The target is a polymerase beta nucleotidyltransferase domain-containing protein from Candidatus Ratteibacteria: MKEKERELLEELKIAFAKERDIIALYLFGSATTNLFSTHSDIDLAILLEEPFNYRRTLLLSAQASLILKKDNIDLLALNTTPLFLTYRILREGKLLFCQDEEILSNFVESILQQYFDFKPDLESYYQDFQYSFKKAYGNR

The starting design is a 67-residue minibinder: MSPSFRRYLENQLPMFERFMREYEEELPEIRASSDSEITRAERRYAERRLAFLEAFTQELKFLLRSQ

The predicted pose of the binder on its target:
Amino acid sequence: MKEKERELLEELKIAFAKERDIIALYLFGSATTNLFSTHSDIDLAILLEEPFNYRRTLLLSAQASLILKKDNIDLLALNTTPLFLTYRILREGKLLFCQDEEILSNFVESILQQYFDFKPDLESYYQDFQYSFKKAYGNR
Amino acid sequence: MSPSFRRYLENQLPMFERFMREYEEELPEIRASSDSEITRAERRYAERRLAFLEAFTQELKFLLRSQ
């Protein structure tokens, strides 16, 4: 990771940590998962305090793009992300900060429980879901 | 597909369809907003999320219909 990118990521962490409704921020990307893009180094995921609307995610995604000086930033709200992708992000992503460990812990526990309940089904259909996500997502 | 996983997907589809409708309702205003760095970023994000939701819901509907 370039020194400039590390500095901008630190600025993002500081800015987002001021937003009380951002429970957690994760970094993930092609180096962490191959589901999103072979050309993107930075993808972000947040866990938002409930209730929230998706306009909040629009605002936060735009702010992240401006701070990182990149037009091609993806920001996902874990609250509304499909189960298999959420599990991959929680397992393989790098937690940048967490502002409420009880909320995050309860969320992670819920995701793990659901994932393992449905693991055989997910493994059966995983490539179809992964392909559709990569196709829709990787066309940026 | 197990019956419990099918029920899970059946419960998930309306939620994703609601998110898709919310983006569709907001998108004309987002597209018409004044041109600035932040509004361009918002438009890019909204367009990507809608494309994502359309692809995902289409896959879910296909899976549920074929069973």
């Amino acid at each position: 990771m370039k020194e400039k990118e590390r500095e901008l990521l630190e600025e993002l962490k500081i800015a987002f940590a001021k937003e009380r409704d951002i429970i957690a921020l994760y970094l993930f990307g092609s180096a962490t998962t191959n589901l999103f893009s072979t050309h993107s180094d930075i993808d972000l995921a947040i866990l938002l305090e409930e209730p929230f609307n998706y306009r909040r995610t629009l605002l936060l995604s735009a702010q992240a793009s401006l701070i990182l000086k990149k037009d091609n930033i993806d920001l996902l709200a874990l609250n509304t992300t499909p189960l298999f992708l959420t599990y991959r992000i929680l397992r393989e992503g790098k937690l940048l900060f967490c502002q409420d460990e009880e909320i995050l812990s309860n969320f992670v526990e819920s995701i793990l429980q659901q994932y393992f309940d449905f693991k055989p089904d997910l493994e059966s259909y995983y490539q179809d879901f992964q392909y559709s996500f990569k196709k829709a997502y990787g066309n940026r | 597909m197990s019956p419990s996983f099918r029920r899970y997907l059946e419960n998930q589809l309306p939620m994703f369809e609601r998110f898709m409708r919310e983006y569709e309702e907001e998108l004309p205003e987002i597209r018409a907003s004044s041109d600035s760095e932040i509004t361009r970023a918002e438009r890019r994000y909204a367009e990507r999320r809608l494309a994502f939701l359309e692809a995902f819901t289409q896959e879910l509907k296909f899976l549920l219909r074929s069973q």

The binder's two helices lie across a largely helical site. One side spans target Y54 to L66, the other includes target F118, Y125, F129 and F133, and target loops contribute D71, T80 and P82. All structures and binding effects here are inferred by computation, not observed in experiments.

What does Y45W+L60I do in the binder's second helix?

Prediction: It makes a poorer predicted binder and is dropped. Binder Y45 rests against target T57, L58 and S61 and hydrogen-bonds to the L75 backbone. Tryptophan may fit badly there, but the variant cannot be placed reliably, and L60I could contribute.

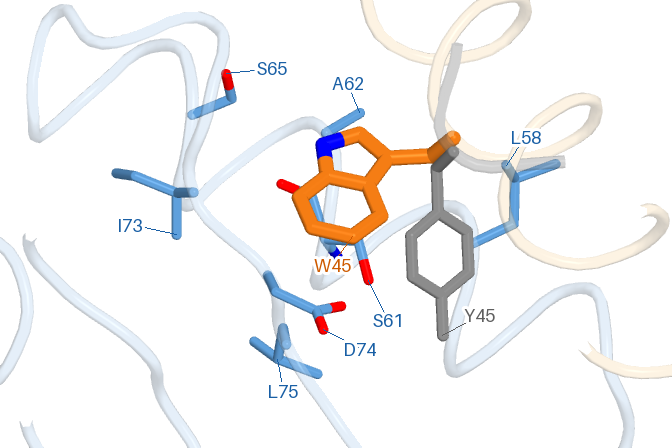
Y45W near target L58, S61 and L75, with the old side chain gray, the new one orange and target residues blue. These views use one predicted model apiece and draw its polar contacts as dashes; only those that persist from model to model count as bonds in the text.

How about F16Y+E59S+L63W, spread over both helices?

Prediction: This is a comparable predicted binder, so the starting design stays. Binder Y16 and S59 hydrogen-bond to the backbones of target T80 and F133, respectively, and W63 reaches target D128. Losing the salt bridge from binder R48 to target D74 may offset those gains.

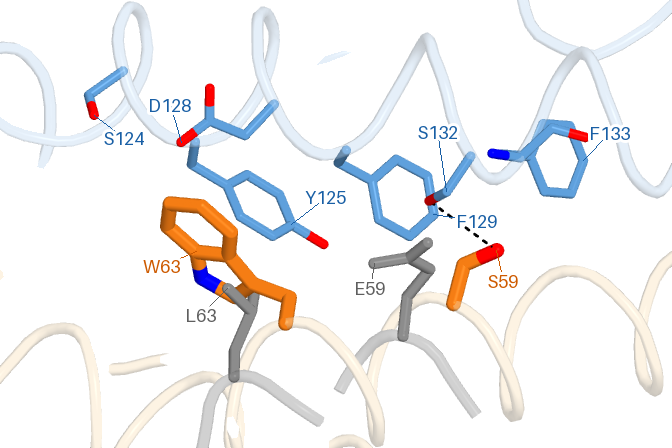
E59S and L63W with target Y125, D128, F129 and F133.

What if F16A shortens a side chain in the first helix?

Prediction: The variant is a poorer predicted binder and is discarded. Binder F16 lies against target P82, and with alanine no reliable binding arrangement emerges. Aromatic rings stack well on proline, so this one probably helps seat the helix.

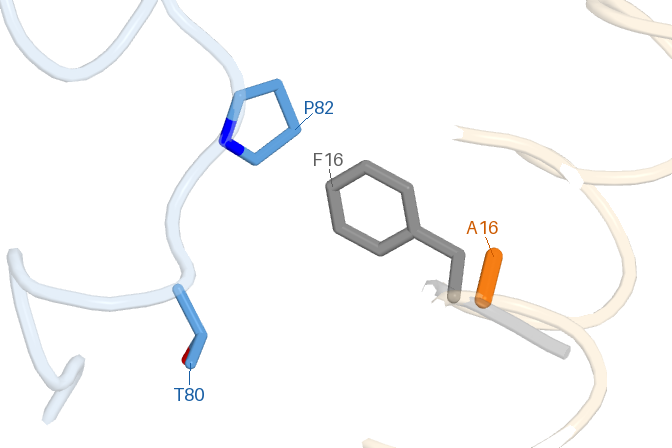
F16A beside target T80 and P82.

Does E42M, in the second helix, make a difference?

Prediction: It gives a better predicted binder and is kept. Glutamate only grazes target L58 and L59, whereas methionine nestles against both. A flexible, nonpolar chain likely suits these leucines better than a charge does.

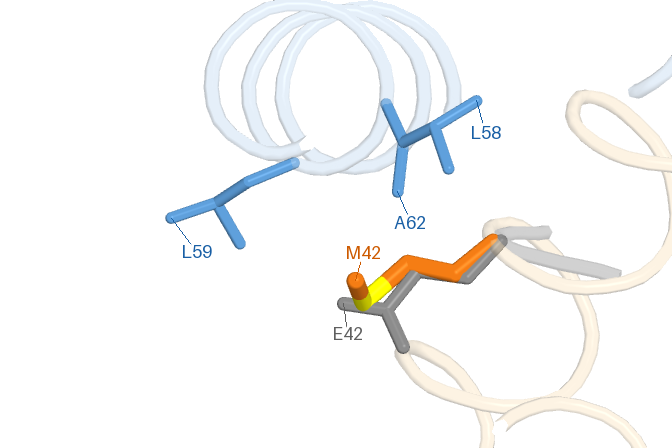
E42M with target L58, L59 and A62.

What happens with E22Q+L60W?

Prediction: A poorer predicted binder results, and neither change stays. Binder Q22 touches target Y54 just as glutamate does. Binder L60 leans on target F129, but tryptophan gives that up and merely brushes target P82, a possible cause of the decline.

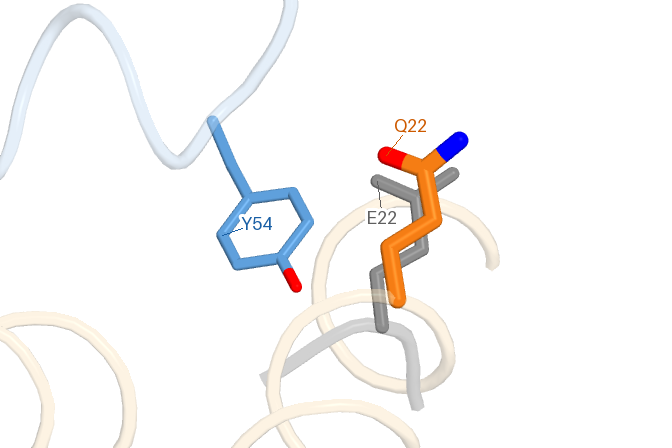
E22Q beside target Y54.

How does E17Q+I30V+I38Q fare?

Prediction: As a better predicted binder, it becomes the best design so far. Binder position 17 has no lasting target contact, and 30 still skims target L58. Binder I38 covers target L59, A62, Q63 and L66, while glutamine retains only L66. Although binder F16 gains target T80, the contacts offer no clear explanation.

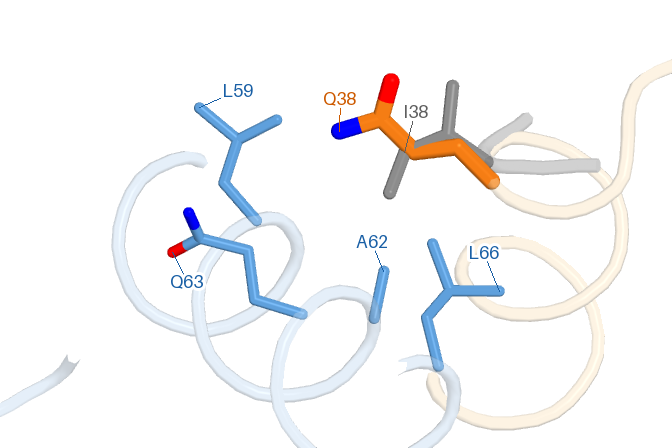
I38Q with target L59, A62, Q63 and L66.

And F5Y+M42F+R44T?

Prediction: This is a far poorer predicted binder, with no dependable placement, and it is dropped. Binder F5 sits among target F118, D121, L122 and Y125, binder M42 covers the target leucines, and binder R44 forms a salt bridge with target D71. An added hydroxyl, a rigid ring or a missing charge could each be disruptive.

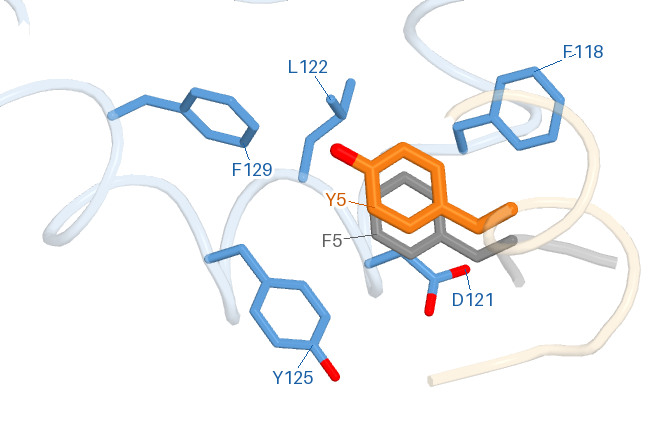
F5Y among target F118, D121, L122 and Y125.

What comes of E29A+R48M+R49K?

Prediction: The trio makes a poorer predicted binder and is set aside. Binder R48 pairs with target D74 and hydrogen-bonds to the I73 backbone. Methionine can do neither and rests on target Y137. Binder positions 29 and 49 also lose their faint contacts, so the cause is uncertain.

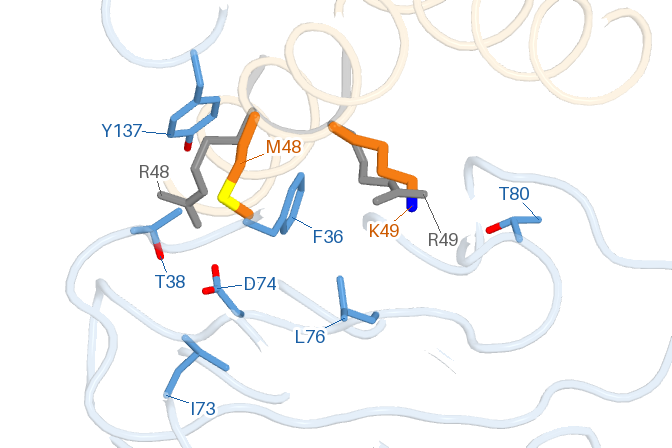
R48M and R49K near target I73, D74, L76 and Y137.

What about E37F in the second helix?

Prediction: It is a poorer predicted binder, so glutamate stays. The ring extends beyond target L66 to S65, K69, K70 and D71. However, binder R44 loses its hydrogen bond to the target D71 backbone, and binder M42 leaves target L59. The added bulk may unsettle useful neighbors.

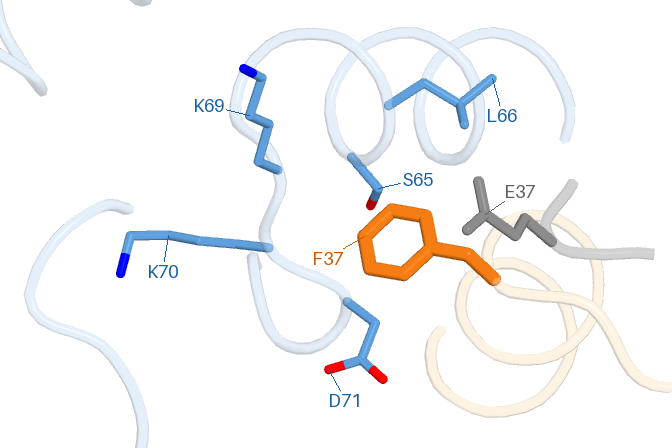
E37F with target S65, L66, K69, K70 and D71.

Where does L53F+F56Y lead?

Prediction: To a better predicted binder, with both changes carried forward. In the second helix, Y56 keeps the old ring's contacts with target P82 and F129 and adds F133. Binder F53 just reaches target T80. Broader aromatic packing may outweigh the loss of binder R48's salt bridge.

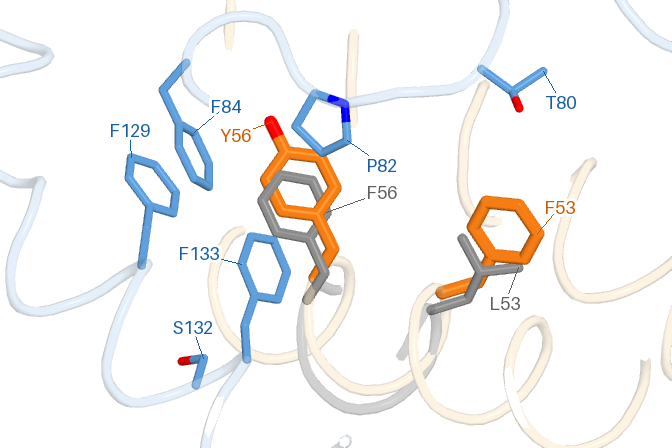
F56Y and L53F near target T80, P82, F129 and F133.

What is the effect of F16W+E37M?

Prediction: The pair yields a poorer predicted binder and is dropped. Binder W16 adds target T81 to T80 and P82, while position 37 still meets target L66. Elsewhere, binder R49 loses a salt bridge to target D74 and binder F52 leaves target L85, losses that may outweigh the gain.

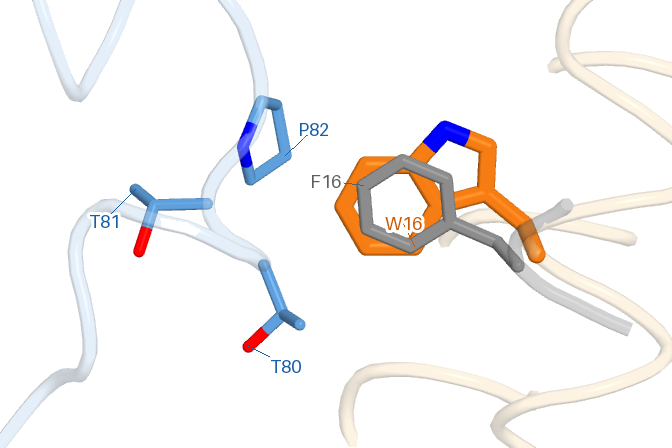
F16W beside target T80, T81 and P82.

How does S4R+R48S, one change per helix, compare?

Prediction: It is a better predicted binder, and both changes stay. Where binder S4 hardly reaches target F118, arginine lies against it and forms a salt bridge with target D117. This plausibly compensates for binder position 48 giving up hydrogen bonds to target I73 and Y137.

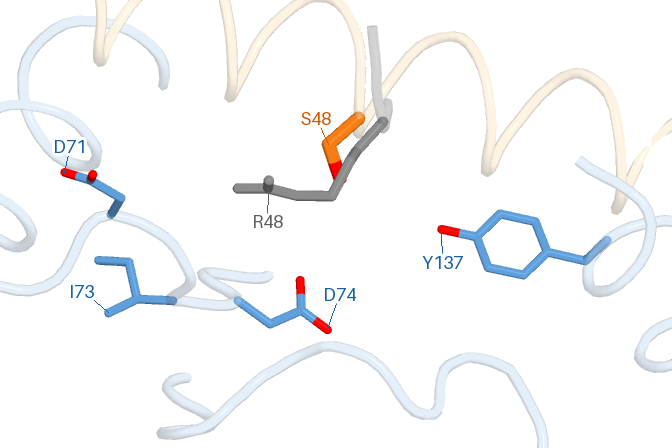
R48S near target I73, D74 and Y137.

What if Y45S removes a ring from the second helix?

Prediction: The result is an equivalent predicted binder, and tyrosine is retained. Serine gives up packing against target T57, L58, S61 and L75, along with the L75 backbone bond, but hydrogen-bonds to target S61. Despite its broad footprint, the ring appears dispensable here.

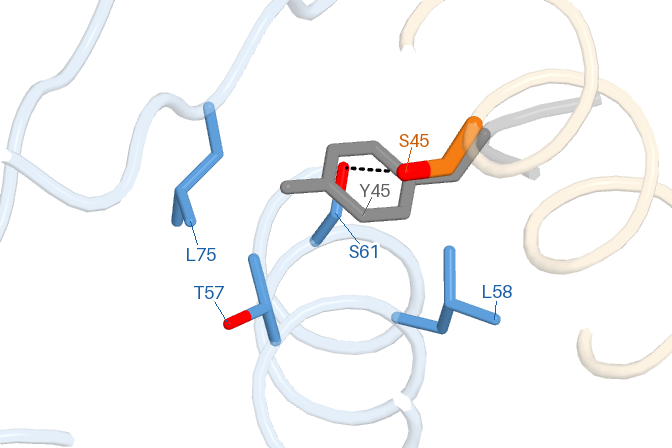
Y45S with target T57, L58, S61 and L75.

What does S2T+F19H bring?

Prediction: A better predicted binder, now the best design so far. In the first helix, H19 preserves phenylalanine's packing against target Y54 and T80 and adds a hydrogen bond to Y54. Binder T2, in the opening loop, still hydrogen-bonds to target D121, though its backbone bond is gone. Histidine's polar ring may help, but it is not tested alone.

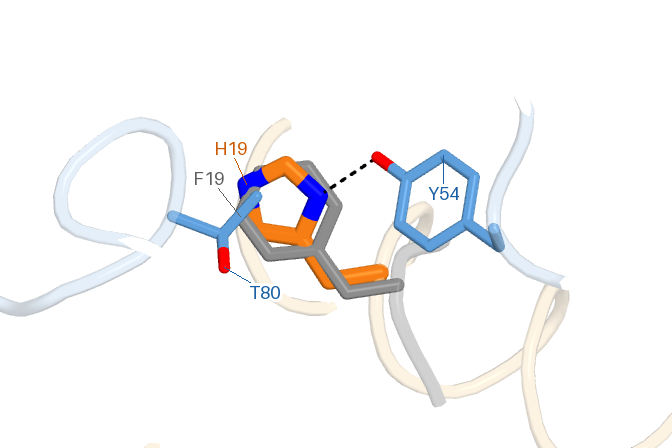
F19H with target Y54 and T80.

How about A41H+E59S in the second helix?

Prediction: This is a similar predicted binder and is not adopted. Binder H41 reaches past target A62 to S65, L66 and D71, and serine at binder 59 removes a negative charge near target D128. Meanwhile binder Y8 leaves target L83 and binder S48 loses a hydrogen bond to target Y137, perhaps evening things out.

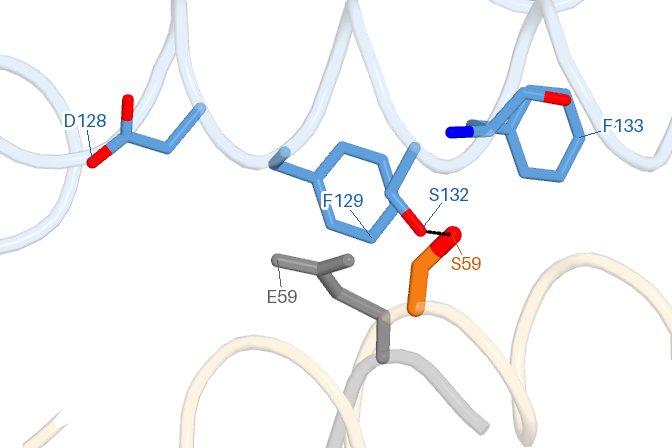
E59S beside target D128, F129, S132 and F133.

What follows from S48K+E54Q+F62Y?

Prediction: The variant is a poorer predicted binder and is discarded. In the best design so far, S48 hydrogen-bonds to target Y137, whereas lysine turns to the target I73 backbone. Binder positions 54 and 62 remain off the interface. Binder H19 also loses its hold on target Y54, which may matter.

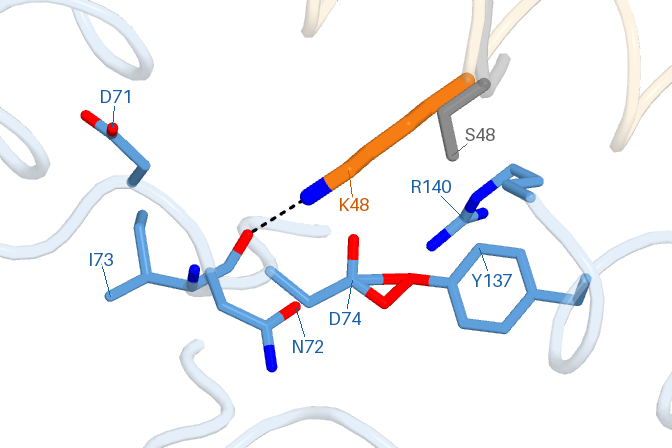
S48K near target I73, D74 and Y137.

And M42F+S48D?

Prediction: A far poorer predicted binder emerges, so neither is kept. Binder F42 still meets target L58 and L59 and adds A62. Binder D48 keeps the bond to target Y137 and pairs with R140, but sits near the target's negative D74. Charge repulsion, an awkward ring or both could be responsible.

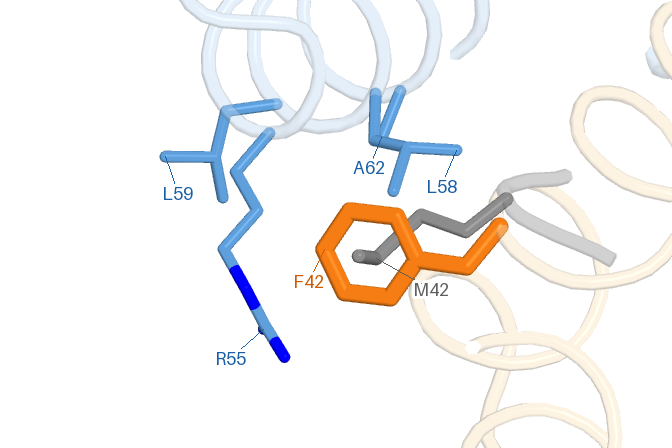
M42F with target L58, L59 and A62.

What does E26D+Y56W do?

Prediction: It makes a much poorer predicted binder and is dropped. The shorter binder D26 keeps its salt bridge to target R55 but shifts its packing from R55 and L58 to Y54. Binder W56 adds target F133. Binder F16 leaves target T80 and T81, and binder H19 loses its hydrogen bond, suggesting a disturbed first helix.

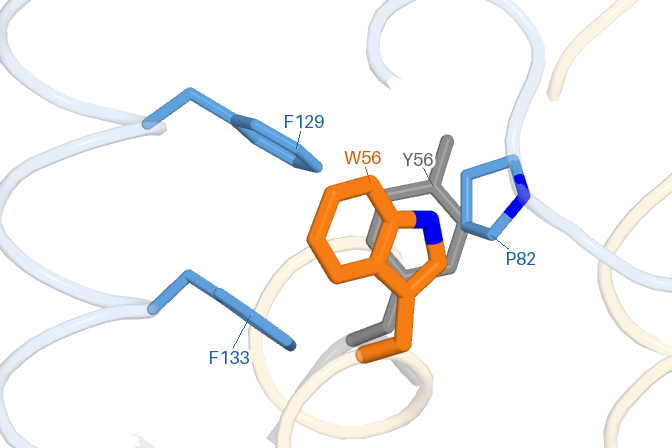
Y56W beside target P82, F129 and F133.

The overall best, a far better predicted binder than the start, carries S2T+S4R+E17Q+F19H+I30V+I38Q+E42M+R48S+L53F+F56Y: MTPRFRRYLENQLPMFQRHMREYEEELPEVRASSDSEQTRAMRRYAESRLAFFEAYTQELKFLLRSQ

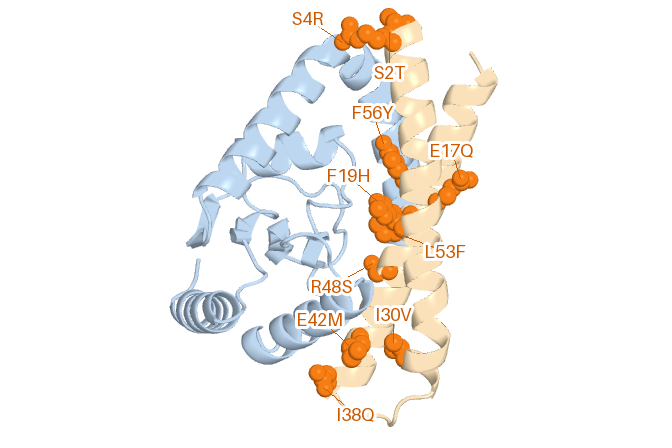
The final complex, with the target pale blue, the binder pale orange and side chains that differ from the start as orange spheres.

So what does this target want? The predictions most directly favor flexible, nonpolar methionine at binder 42, against target L58 and L59, and phenylalanine at binder 16, over target P82. Binder rings F5, F52 and Y56 cover the target's aromatic side, while binder E26 and R44 complement the charges of target R55 and D71. With support only from combined changes, the predictions also favor binder arginine at 4, a hydrogen-bonding ring at 19, small polar serine at 48 and tyrosine at 56. Binder 45 accepts tyrosine or serine.

They disfavor alanine at binder 16 and phenylalanine at 37. Phenylalanine at 42, aspartate at 48 and tryptophan at 16, 45, 56 or 60 also deserve caution, though each appears only alongside other changes. A larger side chain can touch more of this target yet lower predicted binding, apparently by costing contacts elsewhere.